Mutating an antibody Fv against a DUF4160 protein

The target was a DUF4160 domain-containing protein from Alphaproteobacteria, and the sequence used may cover only one domain. The site consisted of a helix with its neighbouring strands and loops, a surface mixing charged and hydrophobic side chains.

Target sequence: MATVFHSQRRYRVVVYSNDHPPSHVHVLGKGCEARYRLNCPDGPVSLWDYEGDWAFRHIVELGEEIAARLEACCAAWSRIHG

Starting antibody Fv: VH: EVQLVQSGPELKKPGASVKVSCKASGYPSPLYLINWVRQAPGQGLEWMGWIFSPGNKRTYADDFKGRFVFSLDTSVSTAYLQISSLKAEDTAVYYCERASSRGNWGQGTLVTVSS VL: DIQVTQSPSSLSASVGDRVTITCITSTDIIDYLNWYQQKPGKVPKLLISGAQPDGPGVPSRFSGSGSGTDFTLTISSLQPEDVATYYCLQEAGTYFTFGQGTKVEIK

Structure prediction before any mutation:
């Protein structure tokens, strides 16, 4: 597991070493988890699935933060799974 | 630079229908959480429900089940609120809010229902 | 449904005063509470989501605190431009609930 960044709401955005394509990241925090497809290299970032009692505002914000750091997320995926 | 622009004010008679639009611009995204919020004249904010994409999931507060319908057309980044069988007590400003880090609100749409 | 009790309904304070607004929820909502500001004649604005200030456009004098059932919005030094009605919103349950609002005025 590699942390790509911490969100403004203090969720962790990570890539797992045992994940499989398509390229994606996991977001962990507040007892919740979500997966976002990256669609590397150009996006768009999309929500794959989620678990837990999410504040859905945070799901949208996280999609925005991941998209803003898409290059870093895609680089992290490639370093691990490439 | 996300903006939400709502359709203009509406003057309606009881029993009619109205459709309020809420267009998001400056942000092409497949992720939408749109809250609808009502504010009757001189009153506080009242949460009506939300529509979430992907999957077009919808939740309505109890007072808004039935006559109120949320929809979303992602091809034009526009959310809609339709109110049928309008009543005088539906007179209010209706806001859309796109949940985001900045909390983007539309400018509000005044719907007036009078005989 | 999760009930939200916001207090006070209104307050009047001097420029520079510390102002505290409280929302109490009927059940534990962790930190899923937002604060909104609505200036007279304007649209509402998100100030705080969870226990943190929002990004640009939210002055540092605004802070949120609390978790569980008791939540507080604090304005550390009230300014003339802070005249508004403030609302909390719980986003934890199936249905969201606004507090009834707190009207803040300068005396």
């Amino acid at each position: 597991m590699a942390t790509v960044f911490h969100s403004q709401r203090r969720y962790r955005v990570v890539v797992y070493s045992n994940d499989h394509p398509p390229s994606h990241v996991h977001v962990l925090g507040k007892g919740c988890e979500a997966r976002y497809r990256l669609n590397c290299p150009d996006g768009p970032v999309s929500l794959w699935d989620y678990e837990g009692d999410w504040a859905f505002r945070h799901i949208v914000e996280l999609g925005e933060e991941i998209a803003a750091r898409l290059e870093a997320c895609c680089a992290a995926w490639s370093r691990i799974h490439g | 630079e996300v903006q939400l622009v709502q359709s203009g004010p509406e003057l309606k008679k009881p029993g009619a229908s109205v459709k309020v639009s809420c267009k998001a611009s400056g942000y092409p995204s497949p992720l939408y959480l749109i809250n609808w919020v009502r504010q009757a004249p001189g009153q506080g904010l009242e949460w009506m429900g939300w529509i979430f994409s992907p999957g077009n999931k919808r939740t309505y507060a109890d007072d808004f089940k039935g006559r109120f319908v949320f929809s979303l057309d992602t091809s034009v980044s526009t959310a809609y609120l339709q109110i049928s069988s309008l009543k005088a007590e539906d007179t209010a400003v209706y806001y859309c809010e796109r949940a985001s880090s900045r909390g983007n609100w539309g400018q509000g749409t005044l719907v007036t229902v009078s005989s | 449904d999760i009930q939200v009790t916001q207090s006070p309904s209104s307050l009047s304070a001097s420029v520079g005063d510390r102002v505290t607004i409280t929302c109490i929820t009927s059940t534990d909502i962790i930190d899923y509470l937002n604060w909104y500001q609505q200036k007279p004649g304007k649209v509402p604005k998100l100030l705080i989501s969870g226990a943190q200030p929002d990004g640009p456009g939210v002055p540092s004098r605004f802070s949120g605190s609390g978790s569980g059932t008791d939540f507080t919005l604090t304005i550390s030094s009230l300014q003339p431009e802070d005249v508004a009605t403030y609302y909390c919103l719980q986003e934890a349950g199936t249905y969201f609930t606004f507090g009834q609002g707190t009207k803040v005025e300068i005396k």

Every structure and change in binding described here was computed, not measured. Numbering is sequential along each chain. Binder residues are marked VH or VL, and all others belong to the target.

At the start, Arg57 on the target helix formed salt bridges with VH Glu97 and VL Glu91 and a hydrogen bond with VL Tyr36. VH Arg98 paired with Glu64, and VL Asp31 with Lys30. Among the hydrophobic contacts, VH Leu33 and VH Trp50 lay against Phe56, VH Phe52 against Ile59, and VH Leu31 against Leu47. Each trial was built on and compared with the best design so far, the incumbent.

Trial 1 made VL Pro53Arg in CDR-L2, and the predicted interaction with the target was essentially unaffected. The proline had no stable contact. The arginine reached target Arg9, bringing two positive charges together, while VH Leu31 let go of Leu47. These costs may have offset the new packing, and the starting design stayed.

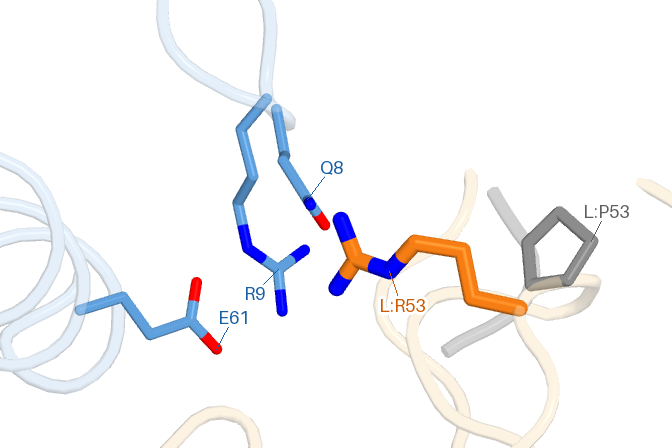
VL Pro53Arg near target Gln8, Arg9 and Glu61, with the old side chain in gray, the new one in orange and target residues in blue. Each close-up shows one of several predicted models, with close polar atoms joined by dashes; the text counts only contacts that most of the models share.

Trial 2, VH Gly103Leu with VL Glu91Leu, was one to drop, with far worse predicted binding. The CDR-H3 glycine had only grazed Arg57, whereas the CDR-L3 glutamate had formed a salt bridge to it. The variant could not be placed reliably on the target. Depriving the arginine of a countercharge was a plausible cause, although the added bulk in VH could also have mattered.

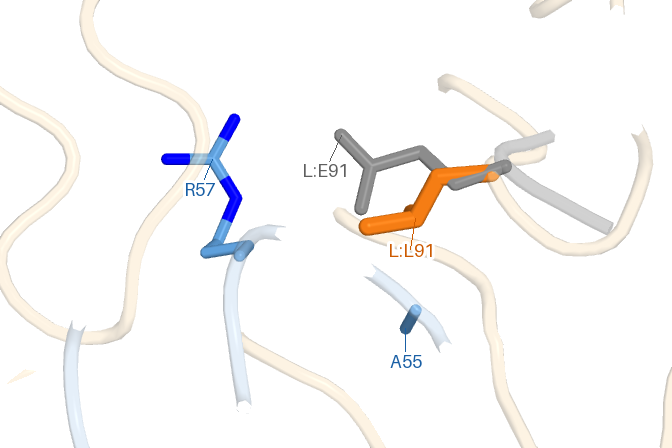
VL Glu91Leu near target Ala55 and Arg57, with the variant laid onto the earlier design's pose.

Trial 3 introduced VH Ala99Ile, and with it included, the Fv was predicted to outbind the incumbent. This CDR-H3 position rested against Arg57 both before and after. Arginine offers an aliphatic stem as well as a charge, and the larger isoleucine probably covered more of that surface. The mutation was carried forward.

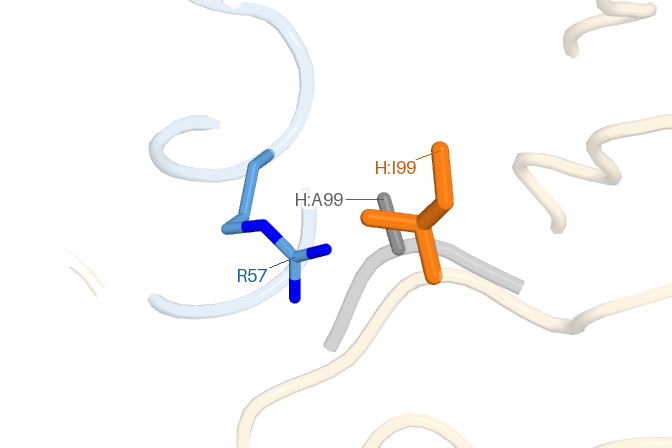
VH Ala99Ile beside target Arg57.

In trial 4, VH Leu31Ile and VL Gly93Ser left the Fv a stronger binder in the model. In CDR-H1, the leucine had touched only Leu47, but the isoleucine also met target Tyr36, Ser46 and Val60, spanning strands and helix. VH Phe52 picked up Ile59 again. The CDR-L3 position made no lasting contact as either glycine or serine. That pointed to the isoleucine's shape as the benefit, but neither mutation was tested alone. Both joined the incumbent.

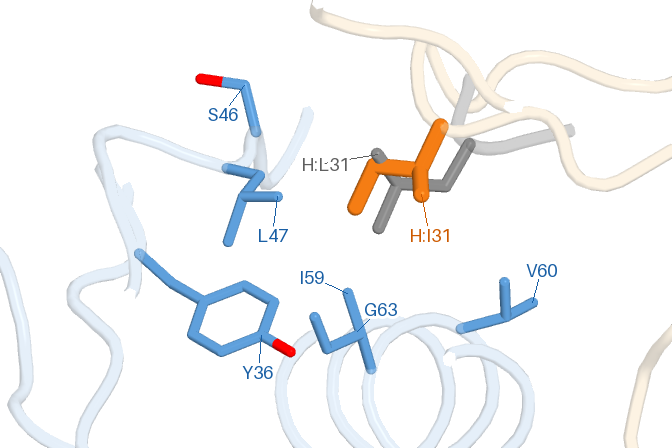
VH Leu31Ile among target Tyr36, Ser46, Leu47 and Val60.

Trial 5 combined VH Ile31Phe with VH Ser100Thr, which were predicted to render the Fv far less potent at binding. The phenylalanine kept the isoleucine's partners and extended to Gly63, while the CDR-H3 threonine preserved a backbone hydrogen bond to Arg57. No lost contact explained the fall. Crowding by the ring or the threonine's extra methyl was possible, and the pair was discarded.

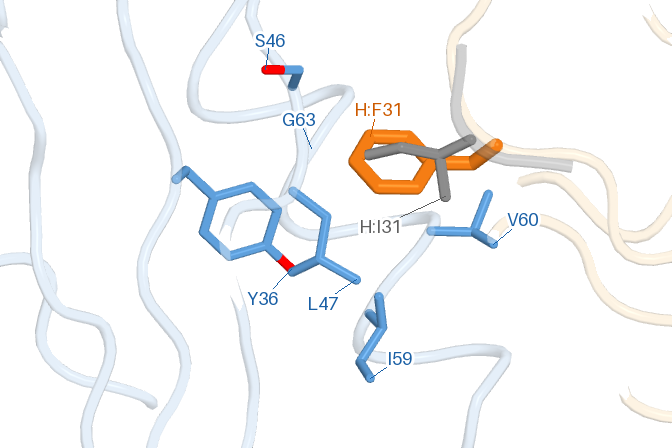
VH Ile31Phe among target Tyr36, Leu47, Val60 and Gly63.

Trial 6 made VH Ser101Leu in CDR-H3, and the computed interaction hardly changed. The serine had hydrogen-bonded to Glu64 through both side chain and backbone. Leucine kept the backbone bond and leaned on Glu61 and Glu64, while VH Ser100 lost its backbone bond to Arg57. It looked like an even exchange of polar contacts for packing, and the serine stayed.

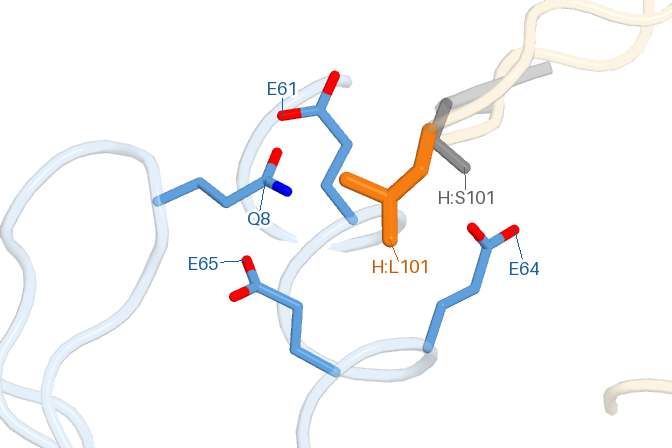
VH Ser101Leu near target Glu61, Glu64 and Glu65.

Trial 7 repeated VL Pro53Arg on the newer incumbent, for no predicted gain or loss. Unlike the proline, the arginine engaged the target, this time through a hydrogen bond to the Gln8 backbone. However, it again sat near the like charge of Arg9, and VL Ser49 lost its hydrogen bond to that residue. The effects apparently cancelled, and the mutation was not kept.

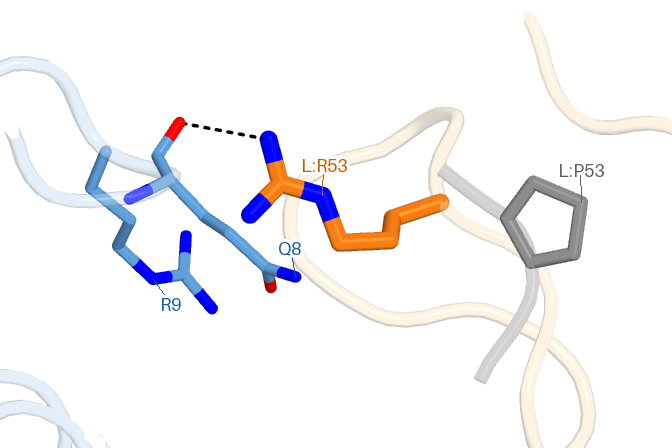
VL Pro53Arg beside target Gln8 and Arg9.

Trial 8 introduced VL Tyr32Phe, and an Fv carrying it was expected to underperform the incumbent. This CDR-L1 ring stayed against His58 and added Ala55, but VH Ser101 lost its backbone hydrogen bond to Glu64. The tyrosine hydroxyl had shown no bond to the target, so its contribution may have been indirect. Tyrosine was retained.

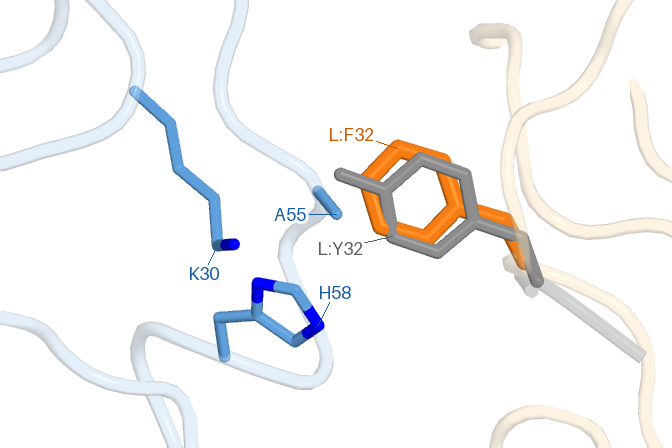
VL Tyr32Phe near target Lys30, Ala55 and His58.

In trial 9, VH Gly103Asp left the Fv an equally good binder by prediction. The glycine had no persistent contact, and the aspartate formed a salt bridge to Arg57. With glutamates already serving that arginine, another carboxylate may have earned only enough to pay for shedding its water. The incumbent stood.

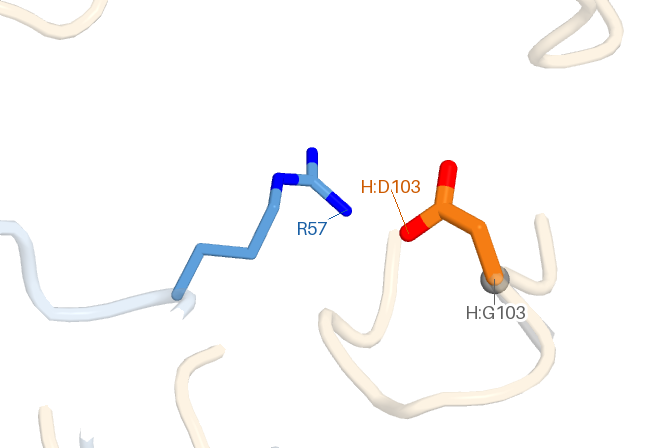
VH Gly103Asp beside target Arg57.

Trial 10 tested VH Leu33Pro in CDR-H1, which rendered modelled binding far weaker. Leucine had covered Phe56 and Val60, whereas proline reached only Phe56. The interface also shifted: VH Ile31 lost target Tyr36 and Val60, and VL Ser49 lost Arg9. New contacts from VH Tyr32 to Val60, and from VH Phe52 and VH Lys57 to Tyr50, did not compensate. Proline constrains the backbone and lacks an amide hydrogen, so it may have distorted the loop. It was rejected.

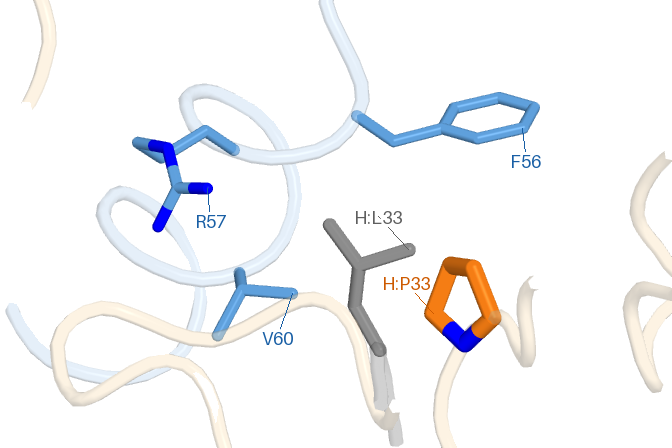
VH Leu33Pro near target Phe56, Arg57 and Val60.

Trial 11 made VH Phe52Trp in CDR-H2, and the predicted interaction suffered. Both rings contacted Leu47, Phe56 and Ile59, while VH Pro30 moved from Ser46 to Val45. The larger indole found no new partner and may have nudged its neighbours, though the contacts gave no clear cause. Phenylalanine stayed.

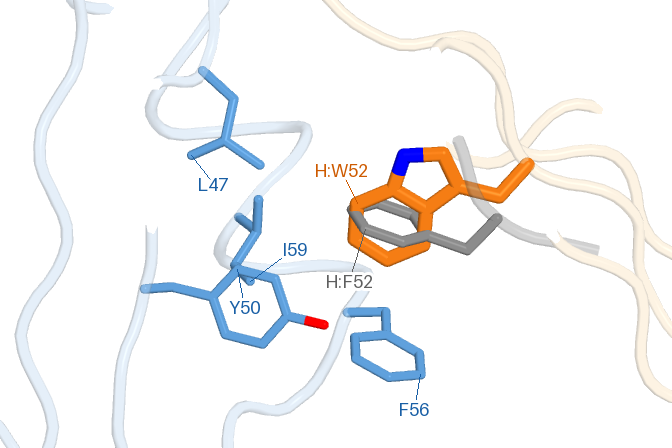
VH Phe52Trp among target Leu47, Tyr50, Phe56 and Ile59.

Trial 12, VH Leu33Phe with VL Gly50Ser, was a discard, computed to bind less well. Phenylalanine kept the leucine's contacts with Phe56 and Val60 and added Arg57. In CDR-L2, the glycine had brushed Arg9, while the serine held no contact. A rigid ring might have crowded the surroundings of Arg57, but the two effects could not be separated.

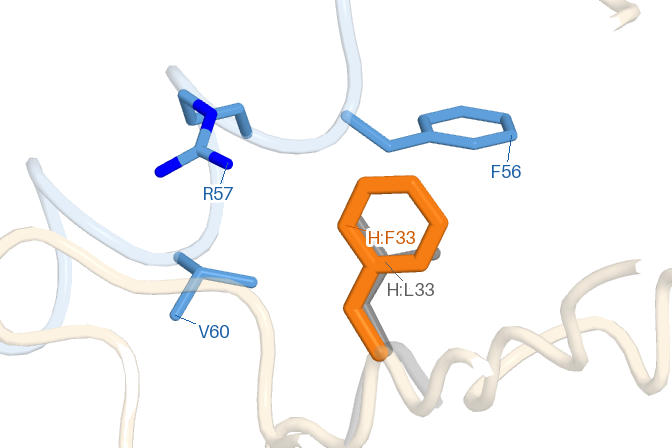
VH Leu33Phe near target Phe56, Arg57 and Val60.

Trial 13 introduced VH Ile31Val and VL Gln52Tyr, and with both present, the Fv was predicted to bind less well than the incumbent. Valine, one carbon smaller, held Val60 but lost target Tyr36, Ser46 and Leu47. In CDR-L2, the glutamine's hydrogen bond to Gln8 gave way to a glancing contact between tyrosine and Arg10. Either loss could have been responsible, and neither mutation was kept.

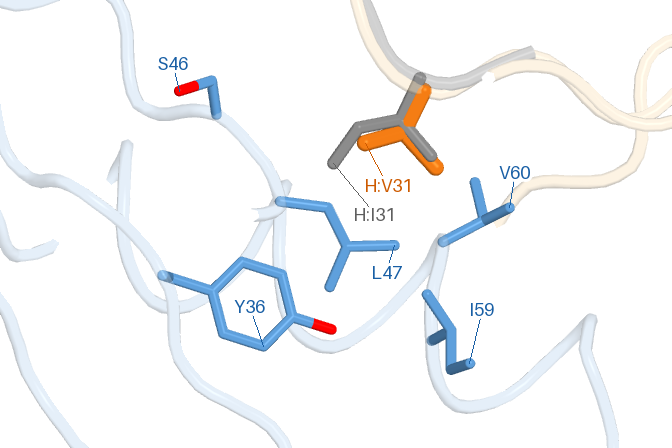
VH Ile31Val among target Tyr36, Ser46, Leu47 and Val60.

In trial 14, the framework mutation VL Ser49Thr left predicted binding about as good as before. Threonine also carries a hydroxyl, and the hydrogen bond to Arg9 survived, which probably explained the tolerance. VH Pro30 gained a contact with Val45 to no evident benefit, and the incumbent was unchanged.

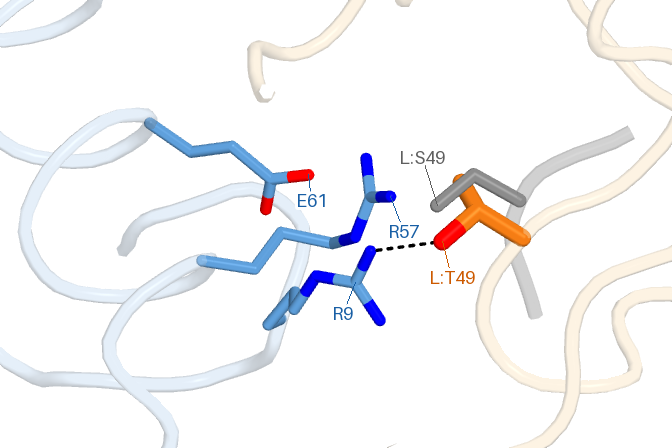
VL Ser49Thr near target Arg9, Arg57 and Glu61.

Trial 15 paired VH Leu33Lys with VH Ser101Val, which were expected to render the Fv a far poorer binder. No reliable complex emerged, so only the old contacts offered clues. Lysine would have put a positive charge where leucine met Phe56 and Val60, close to Arg57, and valine could not make the serine's side-chain bond to Glu64. Since leucine had been tolerated at VH 101, the lysine was the likelier culprit. Both were dropped.

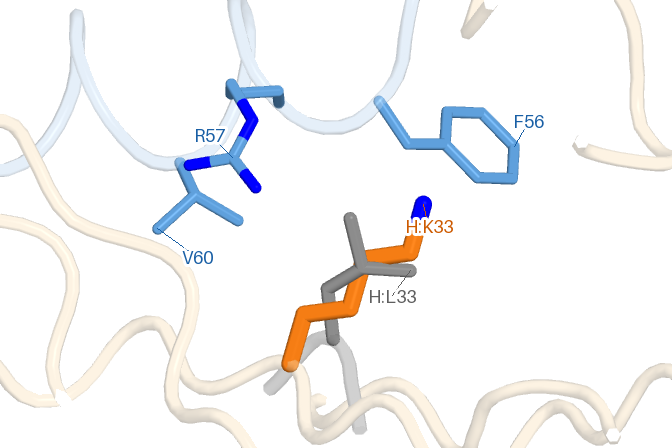
VH Leu33Lys with target Phe56, Arg57 and Val60.

Trial 16 made VH Pro54Gln in CDR-H2, and the predicted interaction benefited. Proline had simply rested on Leu47. Glutamine kept that contact and added a hydrogen bond to the Leu47 backbone, plausibly because its flexible amide could reach a free polar group on the strand. VH Pro28 and VH Ser29 came against Glu64, and VH Ile31 exchanged Val60 for Val45, while VH Pro30 lost Ser46 and VH Phe52 lost Ile59. This resettling may also have contributed. The variant became the incumbent.

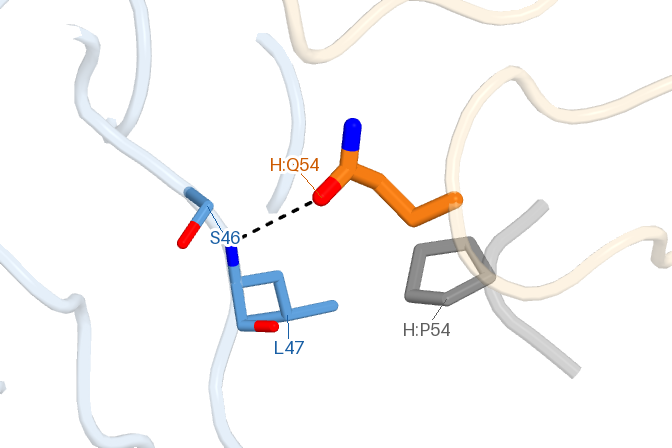
VH Pro54Gln beside target Ser46 and Leu47.

Trial 17, VL Gln52Ser with VL Pro53Arg, was set aside with far weaker predicted binding. The glutamine no longer had a stable contact in this incumbent, and the serine found none. The arginine, replacing an unengaged proline, bonded to the Gln8 backbone and pressed against Gln8 and the like-charged Arg9. Because it had twice been neutral alone, repulsion seemed an incomplete explanation. The serine, the combination or the altered incumbent may have mattered.

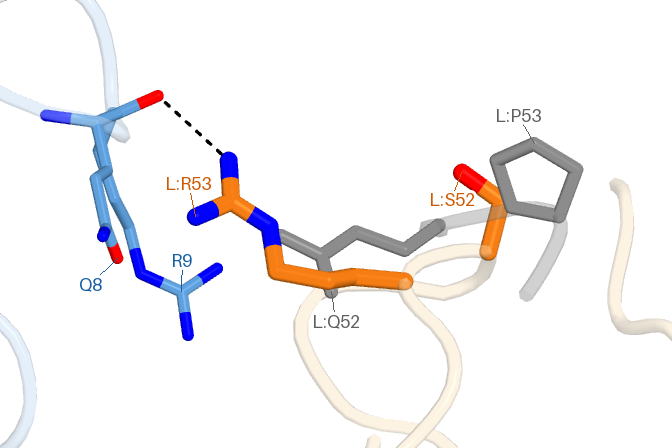
VL Pro53Arg and VL Gln52Ser near target Gln8 and Arg9, with the old binder laid onto the new pose.

Trial 18 introduced VH Gln54Asp and VH Ser100Gly, and with these included, modelled binding fell short of the incumbent's. The shorter aspartate still touched Leu47 but lost the bond to its backbone, and VH Lys57 lost a hydrogen bond to Tyr50. Glycine preserved the backbone bond to Arg57, and VH Ser101 regained its bonds to Glu64. A looser hold on the target strands was a reasonable explanation, although glycine may also have made CDR-H3 more flexible. Neither was kept.

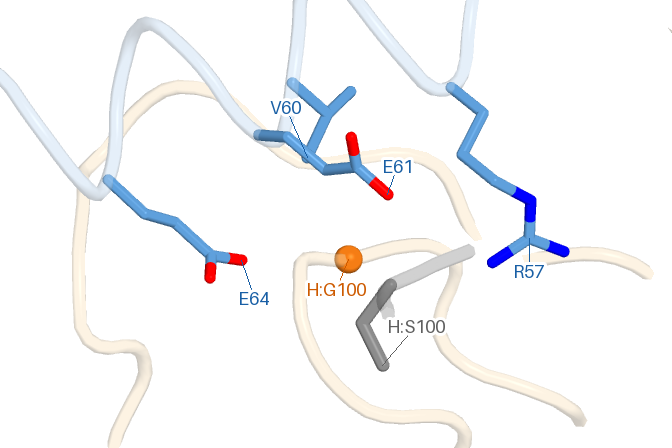
VH Ser100Gly near target Arg57, Val60, Glu61 and Glu64.

The best design overall came from trial 16 and carried VH Leu31Ile, VH Pro54Gln, VH Ala99Ile and VL Gly93Ser. It was predicted to bind far better than the start, with a confidently modelled interface.

Final sequence: VH: EVQLVQSGPELKKPGASVKVSCKASGYPSPIYLINWVRQAPGQGLEWMGWIFSQGNKRTYADDFKGRFVFSLDTSVSTAYLQISSLKAEDTAVYYCERISSRGNWGQGTLVTVSS VL: DIQVTQSPSSLSASVGDRVTITCITSTDIIDYLNWYQQKPGKVPKLLISGAQPDGPGVPSRFSGSGSGTDFTLTISSLQPEDVATYYCLQEASTYFTFGQGTKVEIK

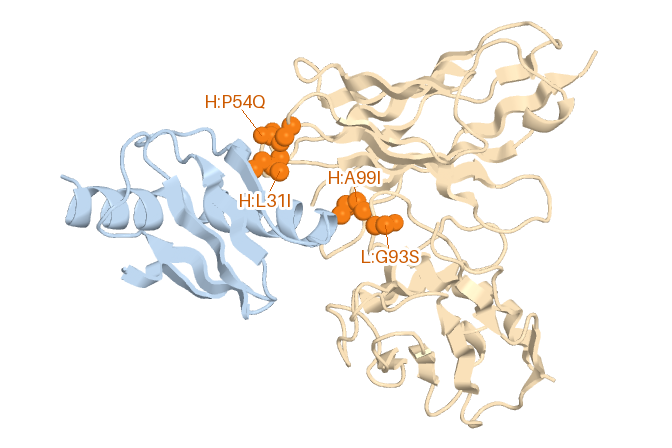
The whole final complex, with the target in pale blue, the binder in pale orange and the side chains that differ from the start as orange spheres.

The predictions favoured a binder organised around target Arg57, with carboxylates at VH 97 and VL 91, hydrogen bonds from VL Tyr36 and VH Ser100, and isoleucine rather than alanine at VH 99. Around this centre, VH Arg98 supplied a countercharge for Glu64, VH Leu33 and VH Trp50 covered Phe56, VL Tyr32 lay on Ala55 and His58, and a small hydroxyl side chain at VL 49 served Arg9. Near Leu47, the preferred combination was isoleucine at VH 31, phenylalanine at VH 52, and a glutamine at VH 54 able to reach the target backbone.

The predictions disfavoured proline at VH 33, tryptophan at VH 52 and phenylalanine at VL 32. Paired mutations argued less directly against phenylalanine or valine at VH 31, lysine or phenylalanine at VH 33, aspartate at VH 54, and loss of the charge at VL 91. An extra acid beside Arg57 brought no predicted gain, and an arginine facing Arg9 was neutral at best. On this surface, side chains of the appropriate shape and reach appeared to matter more than added bulk or charge.